# Reading a nanobody interface with an acyl dehydratase

The target is an acyl dehydratase from Actinomycetes.

Target sequence: MSPVRPFEPYYFEDLSVGQEFETARRTVTETDLMVFAMLSSDWNAVHTDALAAGDSEFGGRIVHGALGLMITTGLVQRSGMFEGSAVALLGFSGWAFDRPLRVGDTVFTRLRIAGLRRTSRGDRGVINRELELINQDGDVVQHGRSDFMVRCRDAGELPAPTG

Starting nanobody, numbered sequentially rather than by an antibody scheme: QVQLVESGGALVQPGGSLRLSCAASGFTSSLTVVRWYRQAPGKEREWVAGIKLGDGSTSYEDSVEGRFTISRDDARNTVYLQMNSLKPEDTAVYYCTKVKWFPNLLVIAPYWGQGTQVTVSS

In silico complex, binder last:
């Protein structure tokens, strides 16, 4: 019996500038908000006090901007497109919180390949990714750039990714 | 970087046949899907046919099913689109794309090559 061939992720060489992708959707829950407040220690009233948030410019509680950023990248990870080729998340730049994110919103990530650069090592490349978090109304609620390092196909046998 | 080269476009009479080729540099994966698209003047690009390289399964847009056949030659890293019973409505620039399929990922904008012109006129 032949072994089942594993999925092949996108390696650096598999990408071209201008490619665009969309992830599956997920709904933001009360549990997400409260767990993030706990883990981050960010208990600002605009996230946790319905009366205070109701009196604010937002008119109700909003999800932490940083949680939206984490959800944006987490949806790309869930797609599996870099499973086995991922080396490192290199950072975020120009991140903007365009609209409030709220419990009950259903979101997905749109990703565009804005640039590609092979490293001097030659076995890896840097992807300049433009990311948008898009809600159920088609509105961009957050956007920004996040550089990501992936392996080249010819980098030899690699250990399984640890996440 | 991945390169895709379409070829084989020509001027043909209605009812004629034509075979397009899509050559790719480099690699094959069981999750790779090759798709043909076409774009007529003043219209949006539309999907025509696809083949999943892992199991050879094919799919076709309704207006071409039964007339067009997509096939592959793995030794040459080439996918073909055999177009029979051509109609003036098939006149377009034809593009091939190569994508990796994942259940939780939709490819919105693949890499687009130059395309190959097919013209069907009497």
């Amino acid at each position: 019996m032949s072994p089942v061939r594993p999925f092949e992720p996108y390696y650096f060489e598999d990408l071209s500038v201008g490619q665009e992708f969309e992830t599956a959707r997920r709904t933001v829950t009360e549990t997400d908000l409260m767990v993030f407040a706990m883990l981050s220690s960010d208990w600002n009233a605009v996230h946790t006090d319905a009366l205070a948030a109701g009196d604010s410019e937002f008119g109700g509680r909003i999800v932490h901007g940083a949680l939206g950023l984490m959800i944006t990248t987490g949806l790309v990870q869930r797609s599996g497109m870099f499973e086995g080729s991922a080396v490192a998340l290199l950072g975020f730049s120009g991140w903007a919180f365009d609209r409030p994110l709220r419990v009950g919103d259903t979101v997905f990530t749109r990703l565009r390949i804005a640039g590609l650069r092979r490293t001097s090592r030659g076995d890896r490349g840097v992807i300049n990714r433009e990311l948008e978090l898009i809600n159920q109304d088609g509105d961009v609620v957050q956007h920004g750039r996040s550089d990501f390092m992936v392996r080249c196909r010819d980098a030899g046998e690699l250990p399984a990714p640890t996440g | 970087q991945v390169q895709l080269v379409e070829s084989g476009g020509a001027l043909v009479q209605p009812g004629g046949s034509l075979r397009l080729s899509c050559a790719a540099s480099g690699f094959t994966s069981s999750l790779t899907v090759v798709r043909w698209y076409r774009q007529a003047p003043g219209k949006e690009r539309e999907w025509v046919a696809g083949i999943k390289l892992g199991d050879g399964s094919t799919s076709y847009e309704d207006s071409v099913e039964g007339r067009f056949t997509i096939s592959r030659d793995d030794a040459r890293n080439t996918v073909y689109l055999q177009m029979n019973s051509l109609k003036p409505e098939d006149t377009a620039v034809y593009y091939c794309t190569k994508v990796k399929w994942f259940p939780n990922l939709l490819v919105i904008a693949p890499y687009w090559g130059q395309g190959t012109q097919v013209t069907v006129s009497s």

Every structure and outcome here comes from a computer prediction, and none has been checked by experiment.

## 1. Y111→A

Y111, in the binder's CDR3 loop, rests against S16 of the target. What happens when its ring is cut back to a methyl group?

Predicted affinity rises, and the mutation is kept. A111 lies against target Q19 instead, and binder P103 gains contact with target F7. A smaller side chain may let this end of the loop settle more comfortably.

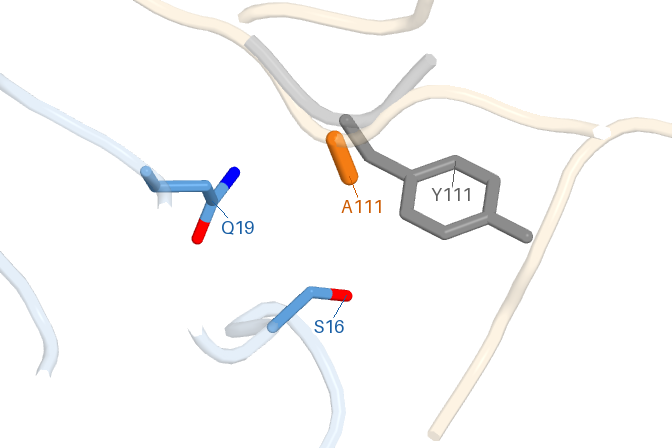
Y111→A, with the old side chain in gray, the new one in orange, and target S16 and Q19 in blue. In every panel, a dashed line is a polar contact in that particular model; the text goes by what most predictions agree on, which may be fewer bonds.

## 2. T28→H + S29→T

In the binder's CDR1, T28 hydrogen-bonds to target E8, which S29 only grazes. Do larger side chains make a difference here?

Computed binding stays about level, so neither mutation is carried forward. T29 leans on E8, while H28 finds no lasting partner. The gain and loss may cancel, or both may matter little.

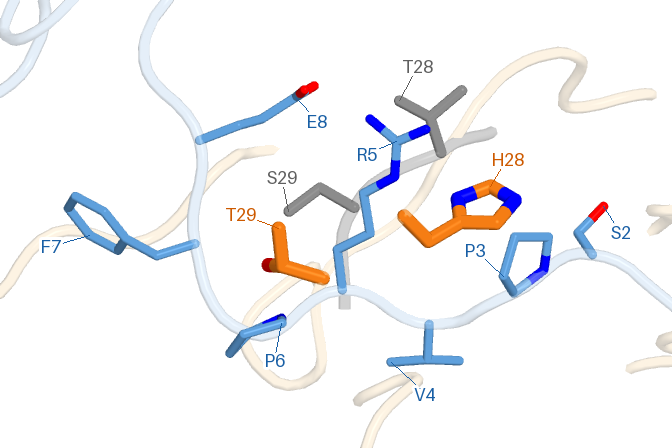
T28→H + S29→T beside the target stretch from S2 to E8.

## 3. K100→Y + A109→Y

K100 in CDR3 forms salt bridges with target E8 and D14 and lies along P9 and Y10. Binder A109 pairs its backbone with that of target E20. How does a tyrosine at each position fare?

The modelled interface deteriorates sharply, and the pair is dropped. The binder can no longer be placed reliably, leaving no new contacts to read. Lost charge and added bulk are both plausible causes.

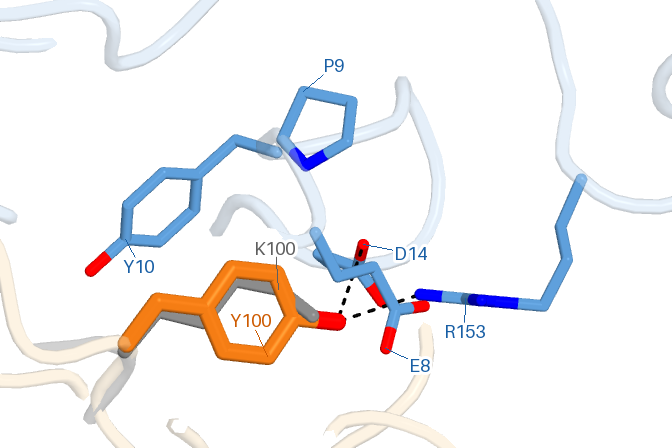
K100→Y among target E8, P9, Y10, D14 and R153.

## 4. K100→P + W101→L

Besides its salt bridges, binder K100 makes a backbone hydrogen bond to target Y10, while its neighbour W101 touches target F7. What do proline and leucine do in their place?

The predicted effect is negative, and the best design so far stands. P100 still touches Y10 but makes neither the salt bridges nor the hydrogen bond, and L101 has no steady contact. Proline lacks both a charge and a backbone NH, which could explain the result, though losing the tryptophan may contribute.

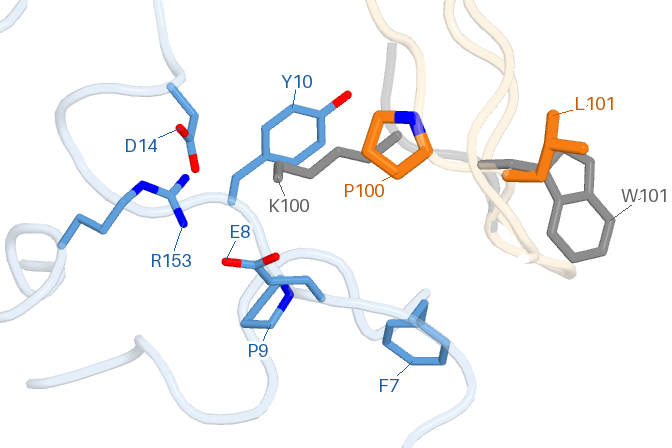
K100→P + W101→L with target F7, E8, Y10 and D14.

## 5. V107→N + I108→K

These CDR3 residues run beside a target strand: V107 touches its F21, and I108 spans E20, F21 and E22 while bonding to the E20 backbone. Does a strand bearing glutamates prefer polar partners?

Predicted affinity falls steeply, and both mutations are discarded. No dependable binding arrangement emerges. Stripping the hydrophobic cover from F21 may cost more than a lysine could recover, but the two effects cannot be separated.

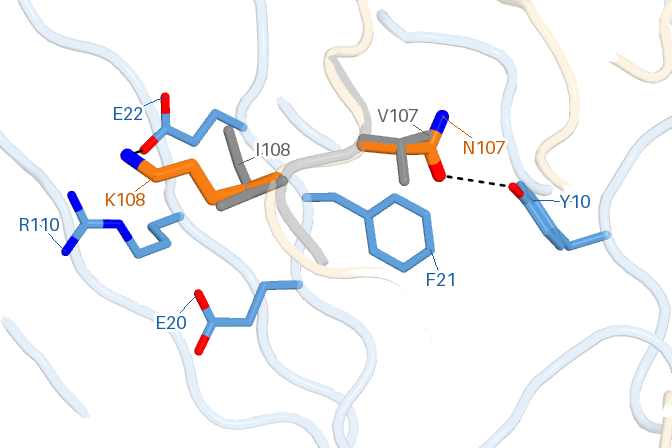
V107→N + I108→K near target Y10, E20, F21, E22 and R110.

## 6. V107→Y

Suppose only binder V107 changes. Can an aromatic ring take over its contact with target F21?

This variant is a far poorer predicted binder, so valine stays. Again the complex is too uncertain to interpret. With just one mutation involved, the likely reading is that the space beside F21 suits a compact hydrophobic group and cannot hold tyrosine.

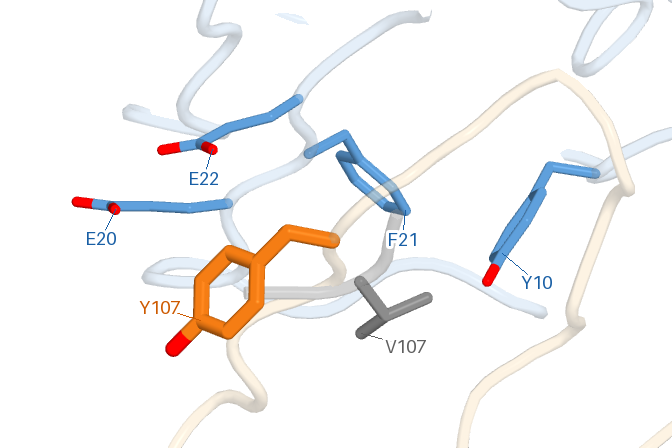
V107→Y with target Y10, E20, F21 and E22.

## 7. T28→M + L106→E

Binder T28 hydrogen-bonds to target E8, and L106 in CDR3 pairs backbone to backbone with target E22. What follows from putting methionine at the first and glutamate at the second?

Computed binding goes up, and both mutations join Y111→A in the best design so far. M28 has no stable contact, and E106 keeps the backbone bond while bringing like charge near E22, so the local contacts do not explain the gain. It may be indirect: binder F27 now touches target R153, and binder S29 and K98 hydrogen-bond to target E8 and the D14 backbone, respectively. Neither mutation can be credited alone.

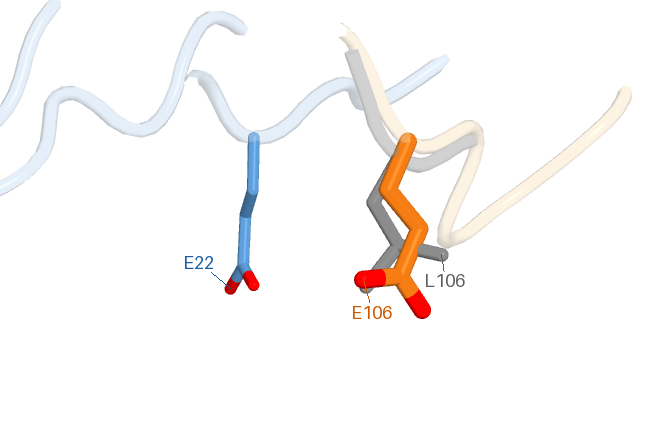
L106→E next to target E22.

## 8. L105→I

L105 in CDR3 nestles among target F21, T23, S79 and M81. Can this site tell leucine from its isomer?

Predicted affinity falls, and leucine is retained. I105 reaches the same residues, although binder Q1 loses a hydrogen bond to the backbone of target L15. The local contacts offer no clear explanation; perhaps branching nearer the backbone makes a less comfortable fit.

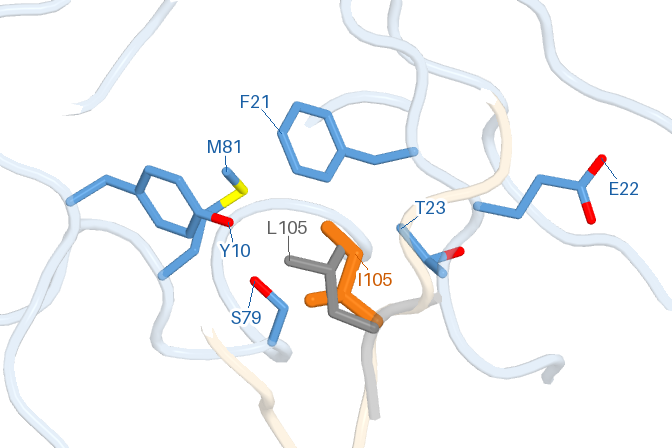
L105→I amid target F21, T23, S79 and M81.

## 9. E106→K

Binder E106 bonds to the backbone of target E22, with their negative charges close together. What does reversing the binder's charge bring?

The predicted effect is neutral, and E106 remains. K106 holds the same backbone bond and forms no salt bridge. This position seems to work through its main chain, with charge counting for little.

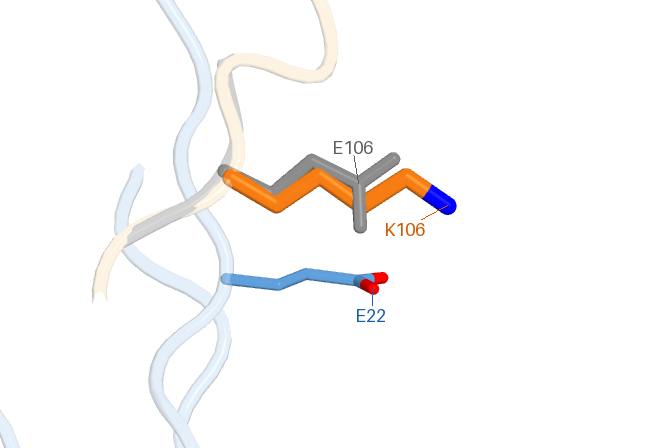
E106→K opposite target E22.

## 10. N104→I

N104 in CDR3 touches target A24, and their backbones share a hydrogen bond. How does a hydrophobic residue serve here?

Computed binding goes down, so the mutation is set aside. I104 meets R78 and S79 on a target helix and gives up A24. The new contacts apparently do not repay the loss of backbone pairing.

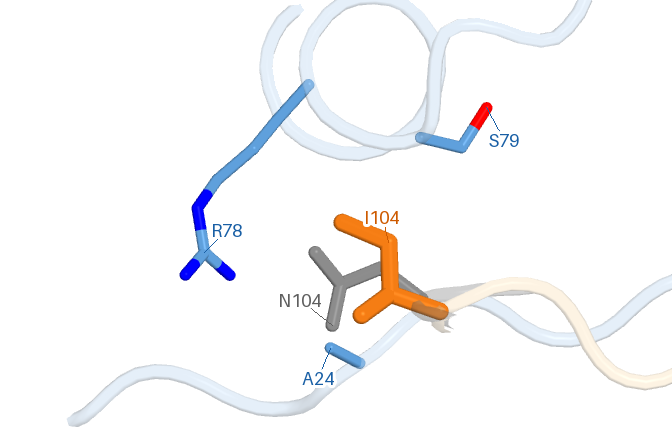
N104→I with target A24, R78 and S79.

## 11. K100→W + A109→S

Binder K100 bridges to target E8 and D14 and bonds to P9 and Y10, while binder A109 pairs with target E20. What if they become tryptophan and serine?

The predicted effect is strongly negative, and neither is kept. W100 lies against Y10 and D14 without the lysine's salt bridges or hydrogen bonds, whereas S109 preserves the alanine's contacts. That points toward position 100, though it does not clear the serine.

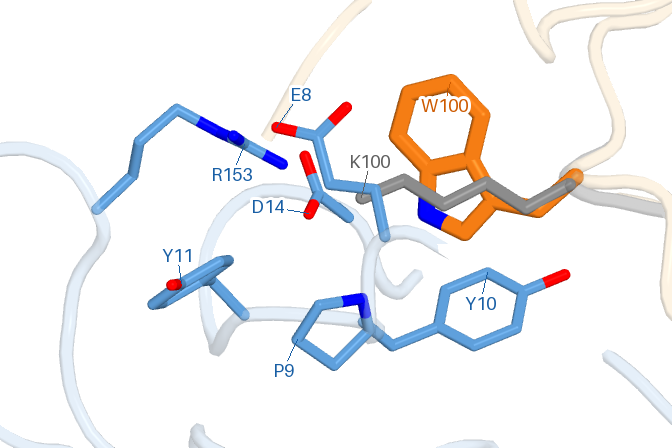
K100→W beside target E8, P9, Y10 and D14.

## 12. K100→I

Binder K100 offers target E8, Y10 and D14 a hydrocarbon stem as well as a charged tip. Is hydrocarbon alone enough?

The isoleucine variant is a poorer predicted binder, and lysine stays. I100 keeps the backbone bond to Y10 and still touches Y10 and D14, but the salt bridges and the bond to target P9 vanish. This suggests that the charged tip matters in its own right.

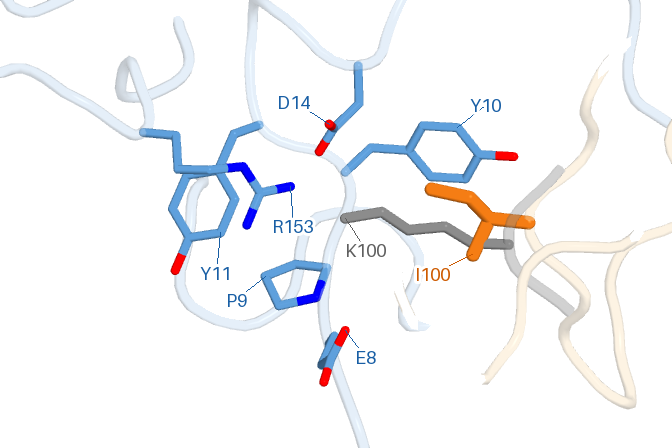
K100→I near target E8, Y10, D14 and R153.

## 13. L31→N

L31 in CDR1 lies across P6, F7 and E8 of a target loop. What comes of exchanging it for a polar amide?

The modelled interface improves, and N31 enters the best design so far. It keeps contact with F7 and hydrogen-bonds to the E8 backbone. Nearby, binder S30 gains bonds to the backbones of target R5 and F7, and binder F27 reaches R5. Some other hydrogen bonds disappear, but CDR1 as a whole may sit better against this loop.

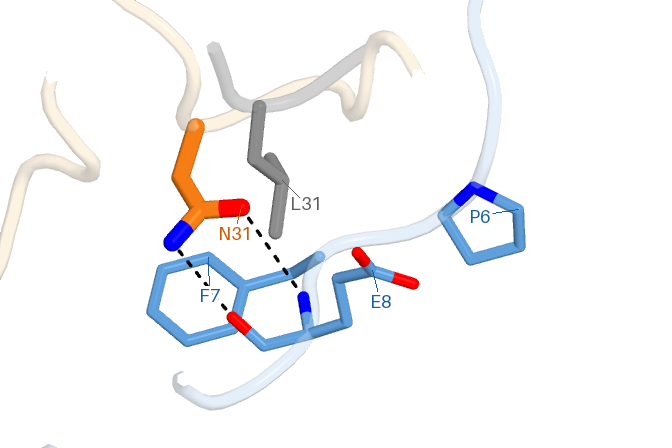
L31→N against target P6, F7 and E8.

## 14. K100→A

Binder K100 still pairs with target E8 and D14, but it also sits near the positive charge of target R153. How does the balance shift when it shrinks to alanine?

Predicted affinity falls, and the mutation is left behind. A100 holds only Y10, by contact and a backbone bond, and binder S30 loses its bonds to the target loop. As with isoleucine, the lost attraction to the acids seems to outweigh any relief from repulsion.

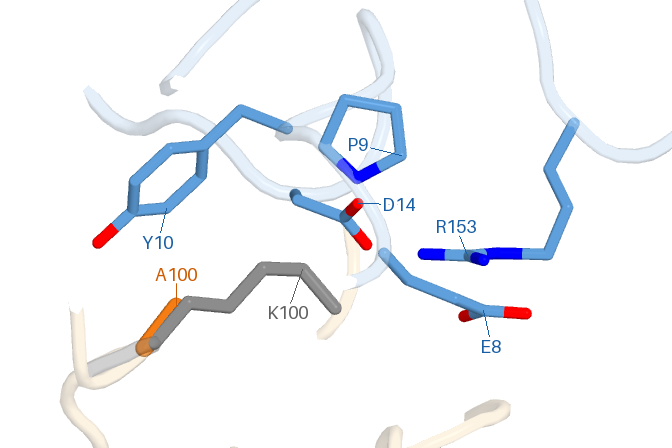
K100→A with target E8, Y10, D14 and R153.

## 15. N31→F

Binder N31 touches target F7 and bonds to the E8 backbone. What happens with phenylalanine, whose side chain cannot make that bond?

Computed binding is essentially unchanged, and N31 stays. F31 covers target P6, F7 and E8, while binder S29, K98 and K100 regain hydrogen bonds. There seem to be comparable polar and aromatic ways to meet this loop, so polarity alone cannot explain asparagine's advantage over leucine.

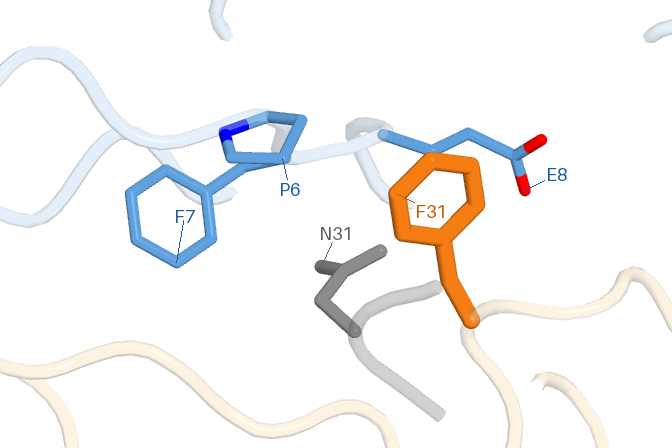
N31→F alongside target P6, F7 and E8.

## 16. S30→R

S30 in CDR1 hydrogen-bonds to the backbones of target R5 and F7. Does a long, charged arginine change matters?

Predicted affinity holds roughly steady, and the best design so far keeps serine. R30 makes no persistent contact, but binder K98 and K100 gain bonds to the target backbone, and binder W101 meets F7. The serine's bonds appear replaceable.

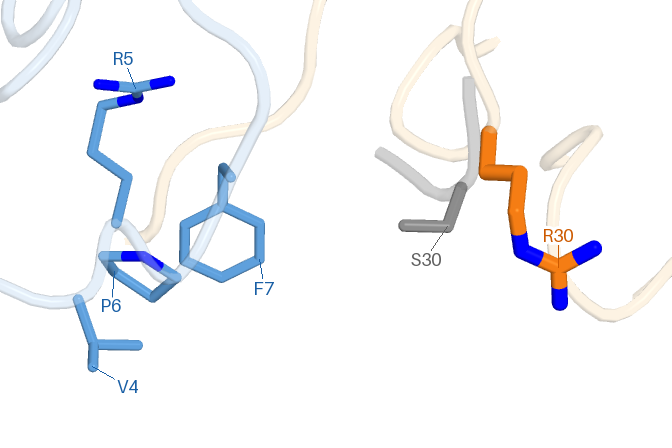
S30→R near target V4, R5, P6 and F7.

## 17. S29→E + I108→Y

Binder S29 touches target E8, and binder I108 sits against target E20, F21, E22 and R110. How do an added acid and an added ring fare together?

Computed binding goes down a long way, and the pair is rejected. E29 forms a salt bridge with target R153 but brings negative charge close to E8, which loses its salt bridge to binder K100. Y108 keeps the backbone bond to E20 but leaves F21. Either disturbance, or both, could be responsible.

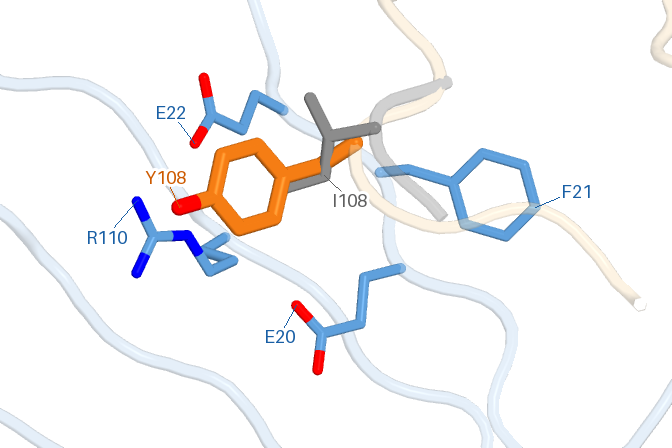
I108→Y with target E20, F21, E22 and R110.

## 18. F27→P + N31→L

F27 in CDR1 rests against target R5, R153 and D154, while binder N31 engages target F7 and E8. What results from proline at 27 and a return to leucine at 31?

The modelled interface deteriorates greatly, and neither mutation is adopted. P27 has no lasting contact, L31 touches F7 and E8 without the hydrogen bond, and binder S30 loses its bonds. Leucine already ranked below asparagine in step 13, but the larger drop here suggests that replacing F27 adds a cost.

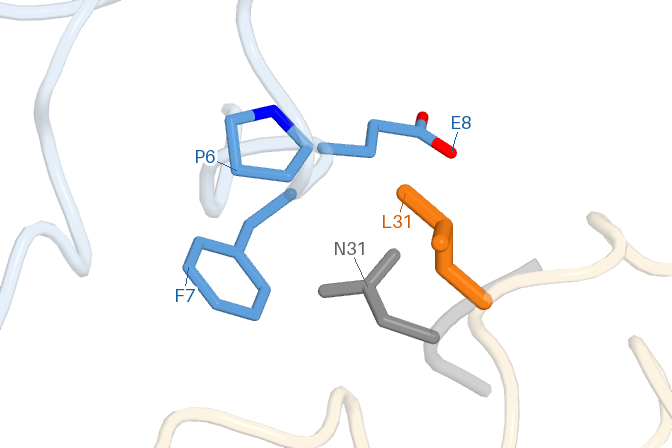
N31→L beside target P6, F7 and E8.

## What the predictions favor

The best design overall carries T28→M + L31→N + L106→E + Y111→A. It is a far better predicted binder than the start, and its interface is modelled with moderate confidence.

Final sequence: QVQLVESGGALVQPGGSLRLSCAASGFMSSNTVVRWYRQAPGKEREWVAGIKLGDGSTSYEDSVEGRFTISRDDARNTVYLQMNSLKPEDTAVYYCTKVKWFPNLEVIAPAWGQGTQVTVSS

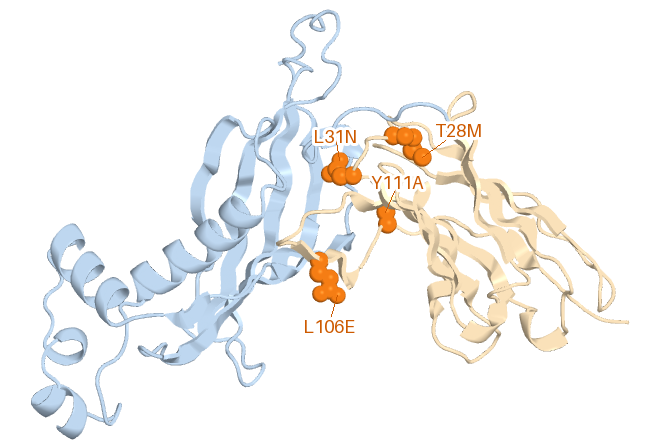
The whole final complex, with the target in pale blue, the binder in pale orange and side chains that differ from the start as orange spheres.

The predictions favor a CDR3 whose backbone, at positions 104, 106, 108 and 109, pairs with target A24, E22 and E20. Around target F21 they prefer aliphatic side chains of particular shape, namely binder L105, V107 and I108. They also favor lysine at binder position 100, where it reaches target E8 and D14, and a small alanine over tyrosine at 111. Position 106 accepts either charge.

CDR1 is more adaptable. Asparagine or phenylalanine serves at 31 and serine or arginine at 30, while the ring of F27 appears worth keeping.

The models argue against removing the binder's charge at 100, putting tyrosine at 107, or using isoleucine at 104 or 105. Less certainly, because these mutations come only in pairs, they also disfavor asparagine at 107, lysine or tyrosine at 108, proline at 27, and an acid at 29 beside target E8.